Interviewer: A glutamate on a helix of the target, 5-carboxymethyl-2-hydroxymuconate isomerase, lies where the nanobody's binding loops converge. Both chains are numbered sequentially.

The target is: MPHCVIEYSRPLELTVSPEDLMESVYLGAVSSELFEEAAIKVRAIPYDHYRVTAGIESGMRFIHVTARILSGRNREQKRLLSSGLLKCLERFSLENVSLTVEVVDMDREVYAKTVVL

The starting nanobody is: QVQLQESGGGLVQPGGSLRLSCAASGFSMSNYYMYWVRQAPEKGLEWVSTIMRKTNIPYYKDSVKGRFTVSRDNAKNTLYLQMNSLKPEDAAQYYCAASKRPGKRAAGYRGQGTQVTVSS

The two are predicted to dock like this:
């Protein structure tokens, strides 16, 4: 059950929609073939206050994706997931932006879910 | 009335090529996530390709990368799938689909499909 959380600089909304970021990350997760498609959850949150200190120019922005996945995947699977999601972000051809992805295991034994219809 | 109409399927030998088309009416395709999905006999729907709204950024299932190319002509309101180096496992009924919402590729509009058969 992956939870993909997209954190990003609010000014990026002038050049890319949060909806398109979410669809791109969703498709990246689907294409990894690690998850059932119906189980992939994606959300995005903008930040109004941030600092990217590695920026060459004033006003460098960021996109950070955290893929929270149930434990049990090996290191190579996780590396392929993070690199694949990073490539999805790169395809937007954005300028002056820091792009990062991390993969975090969730403990399967204590994860709970339900669906209320 | 919203309608999606697929065409261009047929019989092809392994290694061959086909170009699928999906003509849309009743909505502007440029404002939608457009998808190709496929279904082989006794199997569920399988995602093949997506083209992003407005920017035309393409995405592919790993097994078709480098062989398939999705494109869109907004002036003709038509989606295309160029399929090269076809394999027997690509044989399926191919559908185009449209959705305004991310993550809902199967829940939006879908056409009747076009059959792709790959055999010697």
């Amino acid at each position: 059950m992956p939870h993909c959380v997209i954190e990003y600089s609010r000014p990026l909304e002038l050049t890319v929609s949060p909806e398109d970021l979410m669809e791109s990350v969703y498709l990246g997760a689907v294409s990894s073939e690690l998850f059932e498609e119906a189980a992939i959850k994606v959300r995005a949150i903008p930040y109004d206050h941030y600092r990217v200190t590695a920026g060459i120019e004033s006003g460098m922005r960021f996109i950070h994706v955290t893929a929270r996945i149930l434990s049990g995947r090996n290191r190579e699977q996780k590396r392929l997931l993070s690199s694949g999601l990073l490539k999805c972000l790169e395809r937007f051809s954005l300028e002056n932006v820091s792009l990062t992805v991390e993969v975090v295991d969730m403990d399967r034994e204590v994860y709970a879910k339900t669906v209320v219809l | 009335q919203v309608q999606l109409q697929e065409s261009g399927g047929g019989l092809v030998q392994p290694g061959g090529s086909l170009r699928l088309s999906c003509a849309a009416s009743g909505f502007s395709m440029s404002n939608y996530y457009m998808y190709w999905v496929r279904q082989a006999p006794e199997k569920g729907l399988e995602w093949v390709s997506t083209i992003m709204r407005k920017t035309n950024i393409p995405y592919y299932k790993d097994s078709v990368k480098g062989r398939f190319t999705v494109s869109r002509d907004n002036a003709k309101n038509t989606l295309y799938l160029q399929m090269n180096s076809l394999k027997p496992e690509d044989a399926a009924q191919y559908y185009c689909a449209a959705s305004k919402r991310p993550g809902k590729r199967a829940a939006g509009y879908r056409g009747q499909g076009t059959q792709v058969t790959v055999s010697s």

What surrounds that glutamate?

Designer: Target Glu23 hydrogen-bonds to the binder's Tyr33, Tyr35 and Gly103 backbone. Nearby, the target offers acidic Glu19 and Asp20 and a hydrophobic patch around Leu27. All structures and outcomes here are computed predictions, not laboratory measurements.

Interviewer: How does the mutant M52R+R105M fare?

Designer: Predicted binding is greatly reduced. Met52 in CDR2 rests against target Asp20 and Glu23, while Arg105 in CDR3 hydrogen-bonds to target Tyr26 and forms a salt bridge with Glu37. The mutant has no reliable placement, and neither swap can be blamed alone.

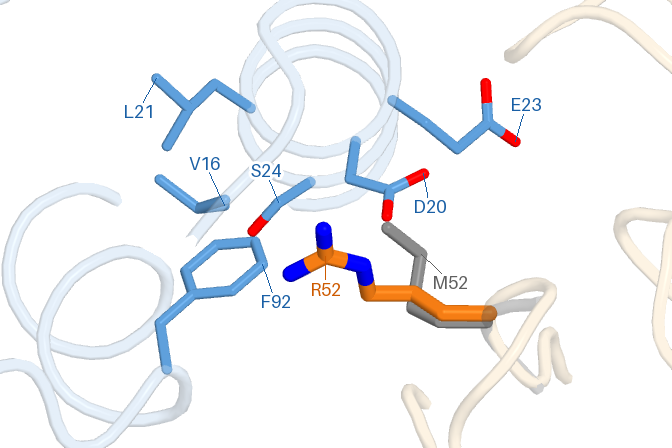
M52R is overlaid on the earlier pose, with the old side chain gray, the new one orange, and target residues including Asp20, Glu23 and Phe92 blue. Here and below, any dashes link polar atoms that lie close in one sampled model; the text goes by what most predictions agree on, which may be fewer bonds.

Interviewer: What about Y33R, in CDR1?

Designer: It brings a large predicted loss. Tyr33 hydrogen-bonds to target Asp20 and the Glu19 backbone, and lies against Glu23. Arginine might seem suited to these acids, but no dependable pose emerges, suggesting that charge cannot replace the ring's fit.

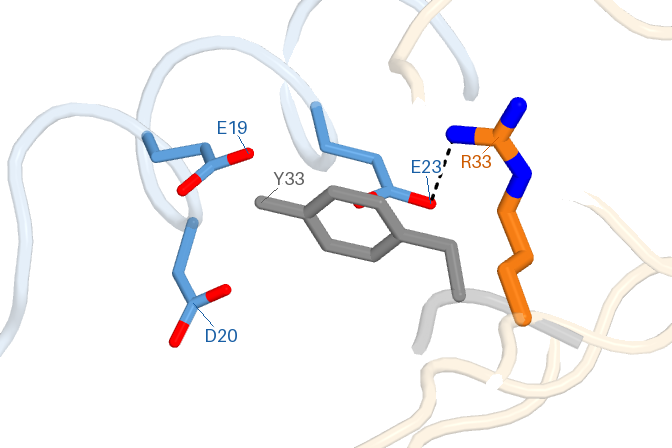
Y33R is shown with target Glu19, Asp20 and Glu23.

Interviewer: And Y33H?

Designer: Predicted binding is reduced. Histidine is aromatic but shorter, so it may not reach the partners of tyrosine's hydroxyl. Its own contacts are uncertain.

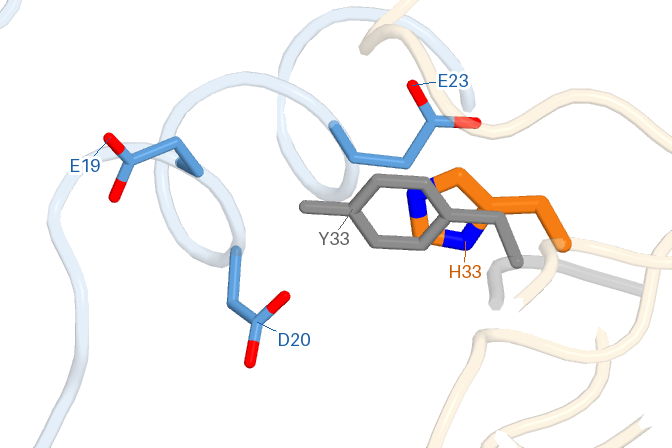
Y33H appears beside target Glu19, Asp20 and Glu23.

Interviewer: What does Y33L+R105K do?

Designer: It is predicted to diminish binding. Leucine lacks tyrosine's ring and hydroxyl, while lysine keeps arginine's charge with less hydrogen-bonding capacity. The pose is unresolved, and their effects cannot be separated.

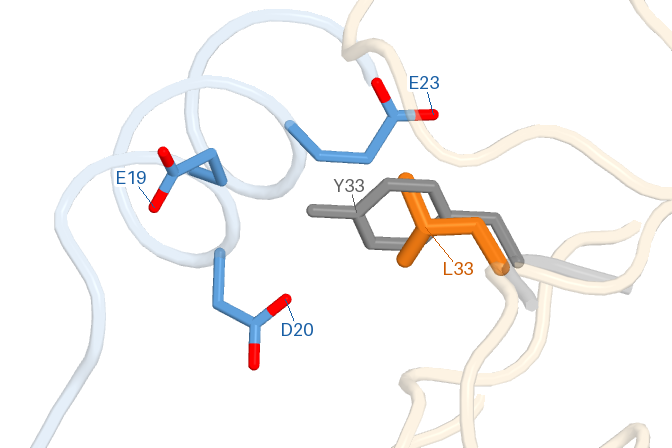
Y33L is drawn with target Glu19, Asp20 and Glu23.

Interviewer: And T50M+R105K?

Designer: Predicted binding is unchanged, so the start remains the running best. Methionine at CDR2 position 50 touches target Leu27, as threonine does. Lys105 keeps the salt bridge to target Glu37 but loses the bond to Tyr26, and binder Met52 leaves target Glu23. Lysine looks tolerable, hinting that Y33L drives the previous loss.

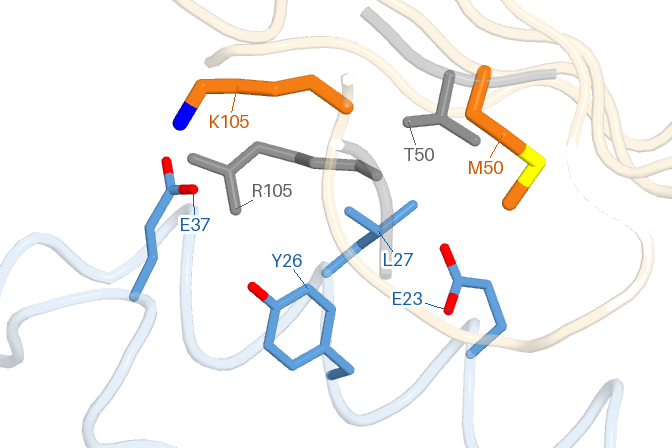
T50M+R105K is shown with target Glu23, Tyr26, Leu27 and Glu37.

Interviewer: What happens with P58T+A106L?

Designer: Predicted binding is greatly improved, making this the running best. In CDR2, Thr58 keeps proline's backbone hydrogen bond to target Arg91 and adds side-chain bonding to it. Neighboring Tyr59 gains contact with Arg91 and a bond to the target's Cys88 backbone, perhaps because removing proline lets the strand adjust. CDR3 position 106 has no stable target contact before or after, but the swaps come together, so neither earns sole credit.

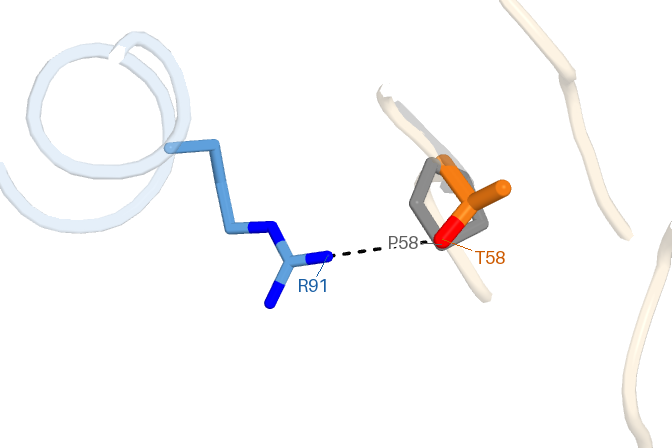
P58T appears beside target Arg91.

Interviewer: On that background, what about G103F?

Designer: There is no clear predicted change, and the swap is not kept. This CDR3 position retains its backbone bond to target Glu23, and the ring adds packing against Met22, Tyr26 and Val42. Binder Met52, Arg53 and Pro102 each lose some packing, which may offset that.

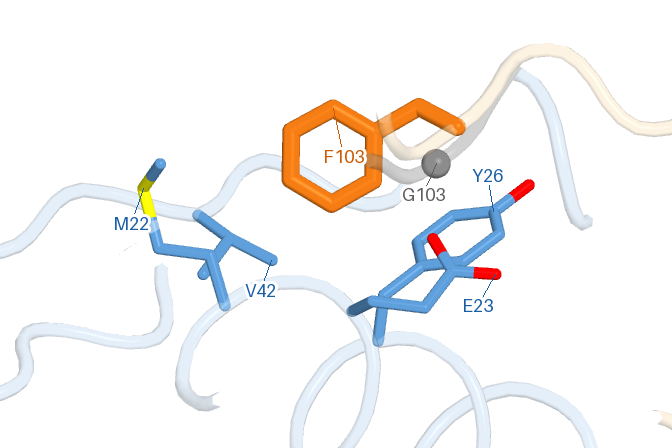
G103F is drawn with target Met22, Glu23, Tyr26 and Val42.

Interviewer: How does T50N compare?

Designer: It gives a predicted loss. Both residues touch target Leu27, so the contacts alone don't explain it. Asparagine may be too polar for a spot that accepts threonine and apparently methionine.

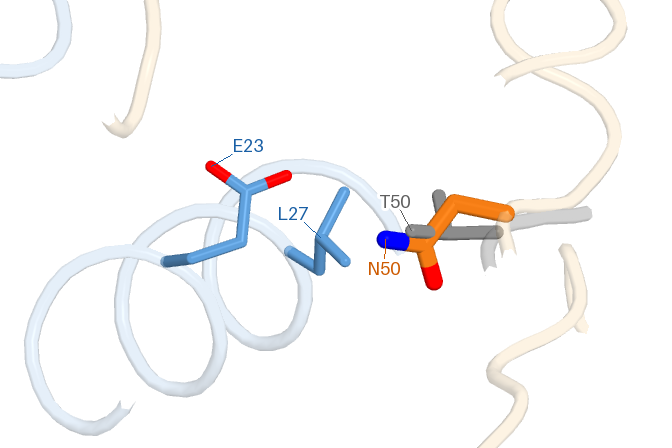
T50N is shown near target Glu23 and Leu27.

Interviewer: And Y59L, in CDR2?

Designer: Predicted binding is reduced. Leucine still lies against target Ser24, Leu27, Cys88 and Arg91, but cannot make tyrosine's hydrogen bonds to Ser24 and the Cys88 backbone. Hydrophobic contact alone seems insufficient here.

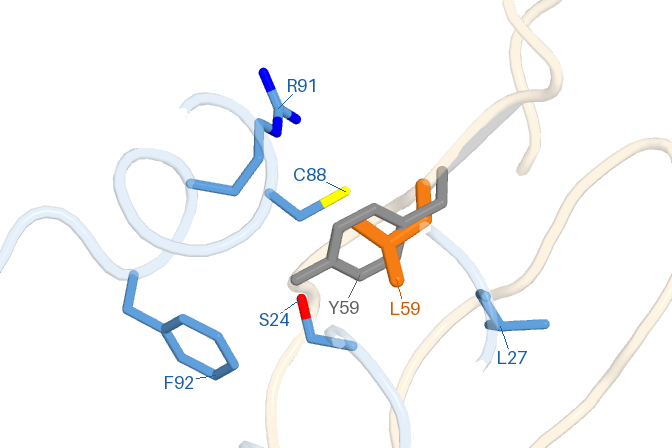
Y59L appears among target Ser24, Leu27, Cys88, Arg91 and Phe92.

Interviewer: What does K104S do?

Designer: It is predicted to boost binding and joins the running best. Neither lysine nor serine at this CDR3 position consistently touches the target, so contacts offer no explanation. An effect on the loop's shape is possible.

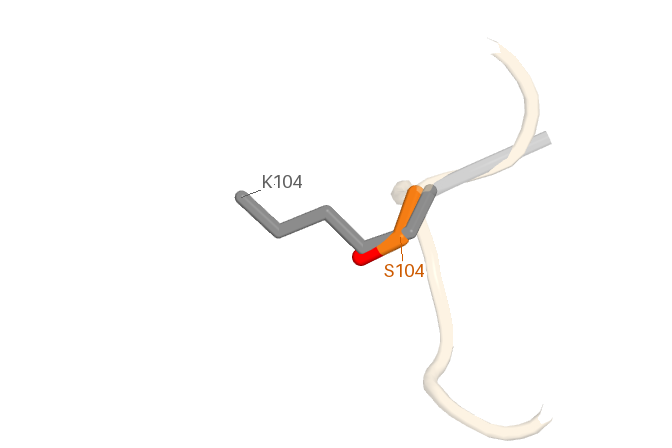
K104S is shown with no target residue close enough to draw.

Interviewer: What about N31D+M52R?

Designer: The predicted loss is large, with no trustworthy pose. Asn31 in CDR1 has no regular target partner, whereas Met52 nestles against target Asp20, Glu23 and Phe92. Both mutants containing M52R fare badly, suggesting that its charged tip fits poorly, though neither isolates it.

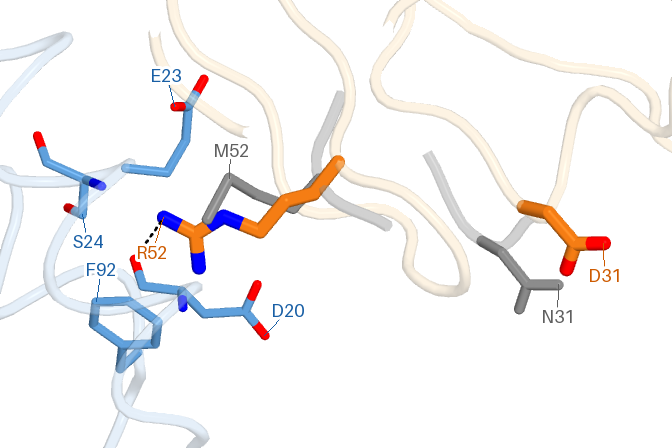
N31D+M52R is drawn with target Asp20, Glu23, Ser24 and Phe92.

Interviewer: And R53S?

Designer: Predicted binding is sharply reduced. Arg53 in CDR2 forms salt bridges with target Glu19 and Asp20 and hydrogen-bonds to Ser17. Serine only grazes Asp20. Binder Tyr33 and Met52 gain contacts, but these apparently cannot replace a long, positive side chain at this acidic patch.

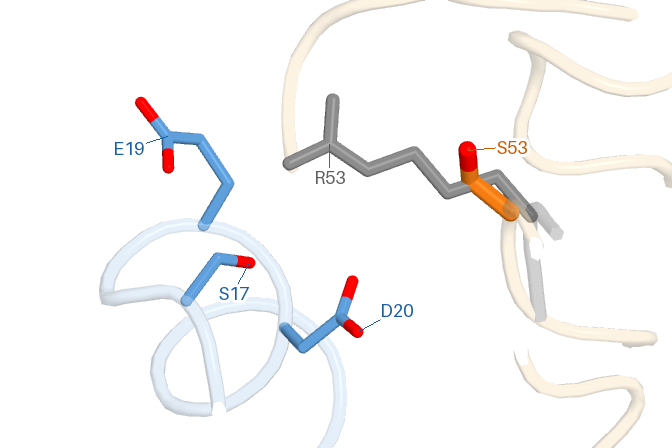
R53S appears beside target Ser17, Glu19 and Asp20.

Interviewer: How does R105M fare by itself?

Designer: It yields a large predicted gain and is carried forward. Arginine's salt bridge to target Glu37 gives way to methionine packing against Tyr26, while binder Leu106 settles against Glu37. That packing may be worth more than a salt bridge competing with water. It also points further toward M52R as the problem in the first mutant, although the background differs.

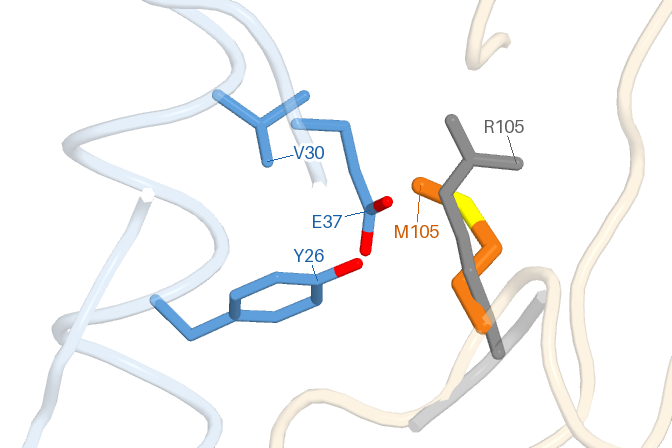
R105M is shown with target Tyr26, Val30 and Glu37.

Interviewer: What happens with Y59E?

Designer: It is predicted to diminish binding. Glutamate gains a salt bridge to target Arg91 but gives up tyrosine's bonds and packing with Ser24 and Cys88. Binder Thr58 also loses its backbone bond to Arg91. As with leucine, the inference is that ring and hydroxyl matter together.

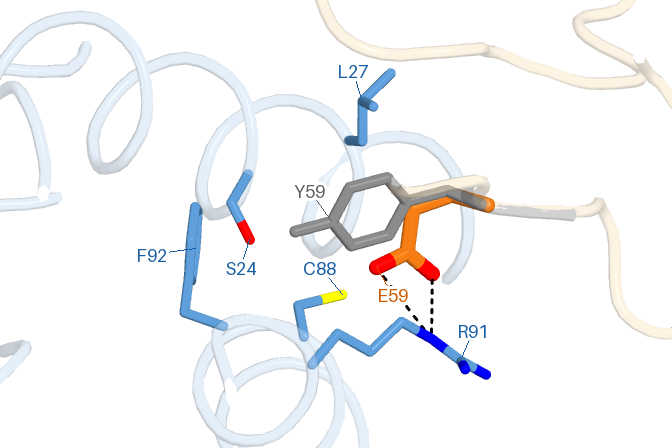
Y59E is drawn among target Ser24, Leu27, Cys88, Arg91 and Phe92.

Interviewer: And S104T?

Designer: Predicted binding holds level, so serine stays. It only brushes target Tyr26, and threonine makes no lasting contact. Either small polar residue seems acceptable.

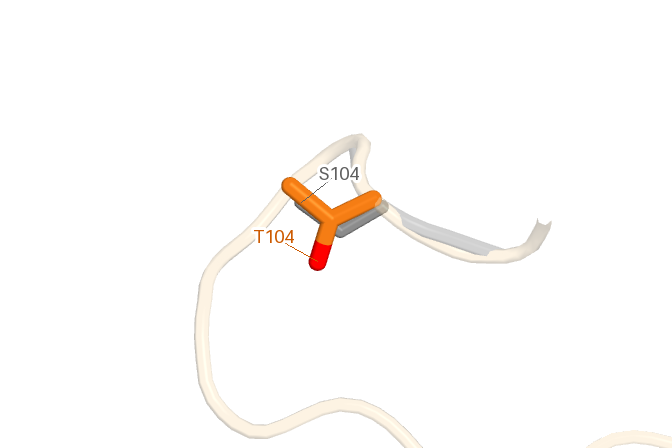
S104T appears with no target residue near enough to draw.

Interviewer: What about L106N?

Designer: Predicted binding is essentially unchanged, and leucine stays. Its packing against target Glu37 becomes a hydrogen bond to the same residue, plausibly an even trade.

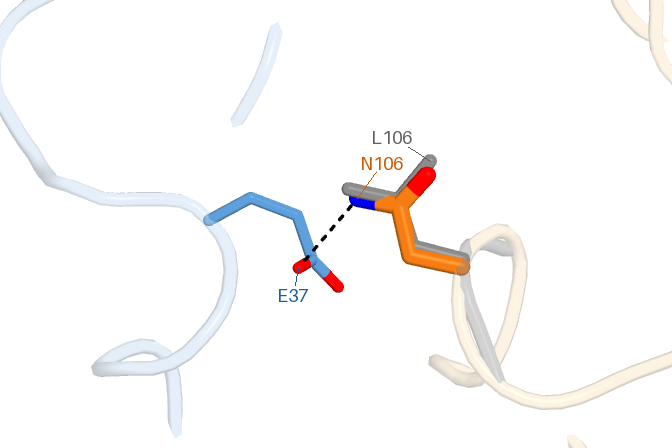
L106N is shown beside target Glu37.

Interviewer: Which design ranks best overall?

Designer: P58T+K104S+R105M+A106L, with a confidently modelled interface and greatly improved predicted binding over the start.

Its sequence is: QVQLQESGGGLVQPGGSLRLSCAASGFSMSNYYMYWVRQAPEKGLEWVSTIMRKTNITYYKDSVKGRFTVSRDNAKNTLYLQMNSLKPEDAAQYYCAASKRPGSMLAGYRGQGTQVTVSS

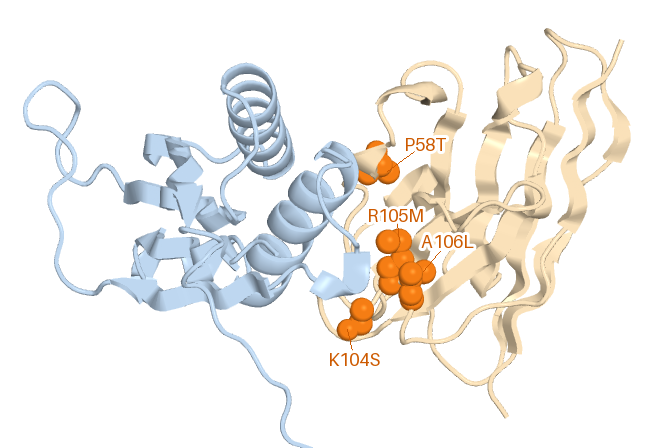
The whole final complex shows the target in pale blue and the binder in pale orange, with side chains that differ from the start as orange spheres.

Interviewer: So what does this target want from a binder?

Designer: The predictions favor tyrosines at binder positions 33 and 59, combining packing with hydrogen bonds, and Arg53 facing target Glu19 and Asp20. They favor methionine at 105 against target Tyr26, probably methionine at 52, and threonine or possibly methionine at 50 beside target Leu27. Position 104 does best small and polar. Thr58 and Leu106 are favored as a pair, though 106 also accepts asparagine, and extra bulk at 103 brings no predicted gain.

They argue against replacing either tyrosine, shortening Arg53, or putting asparagine at 50. They also discourage adding positive charge simply because the site is acidic: arginine suits position 53, but is disfavored at 33, at 105 and probably at 52.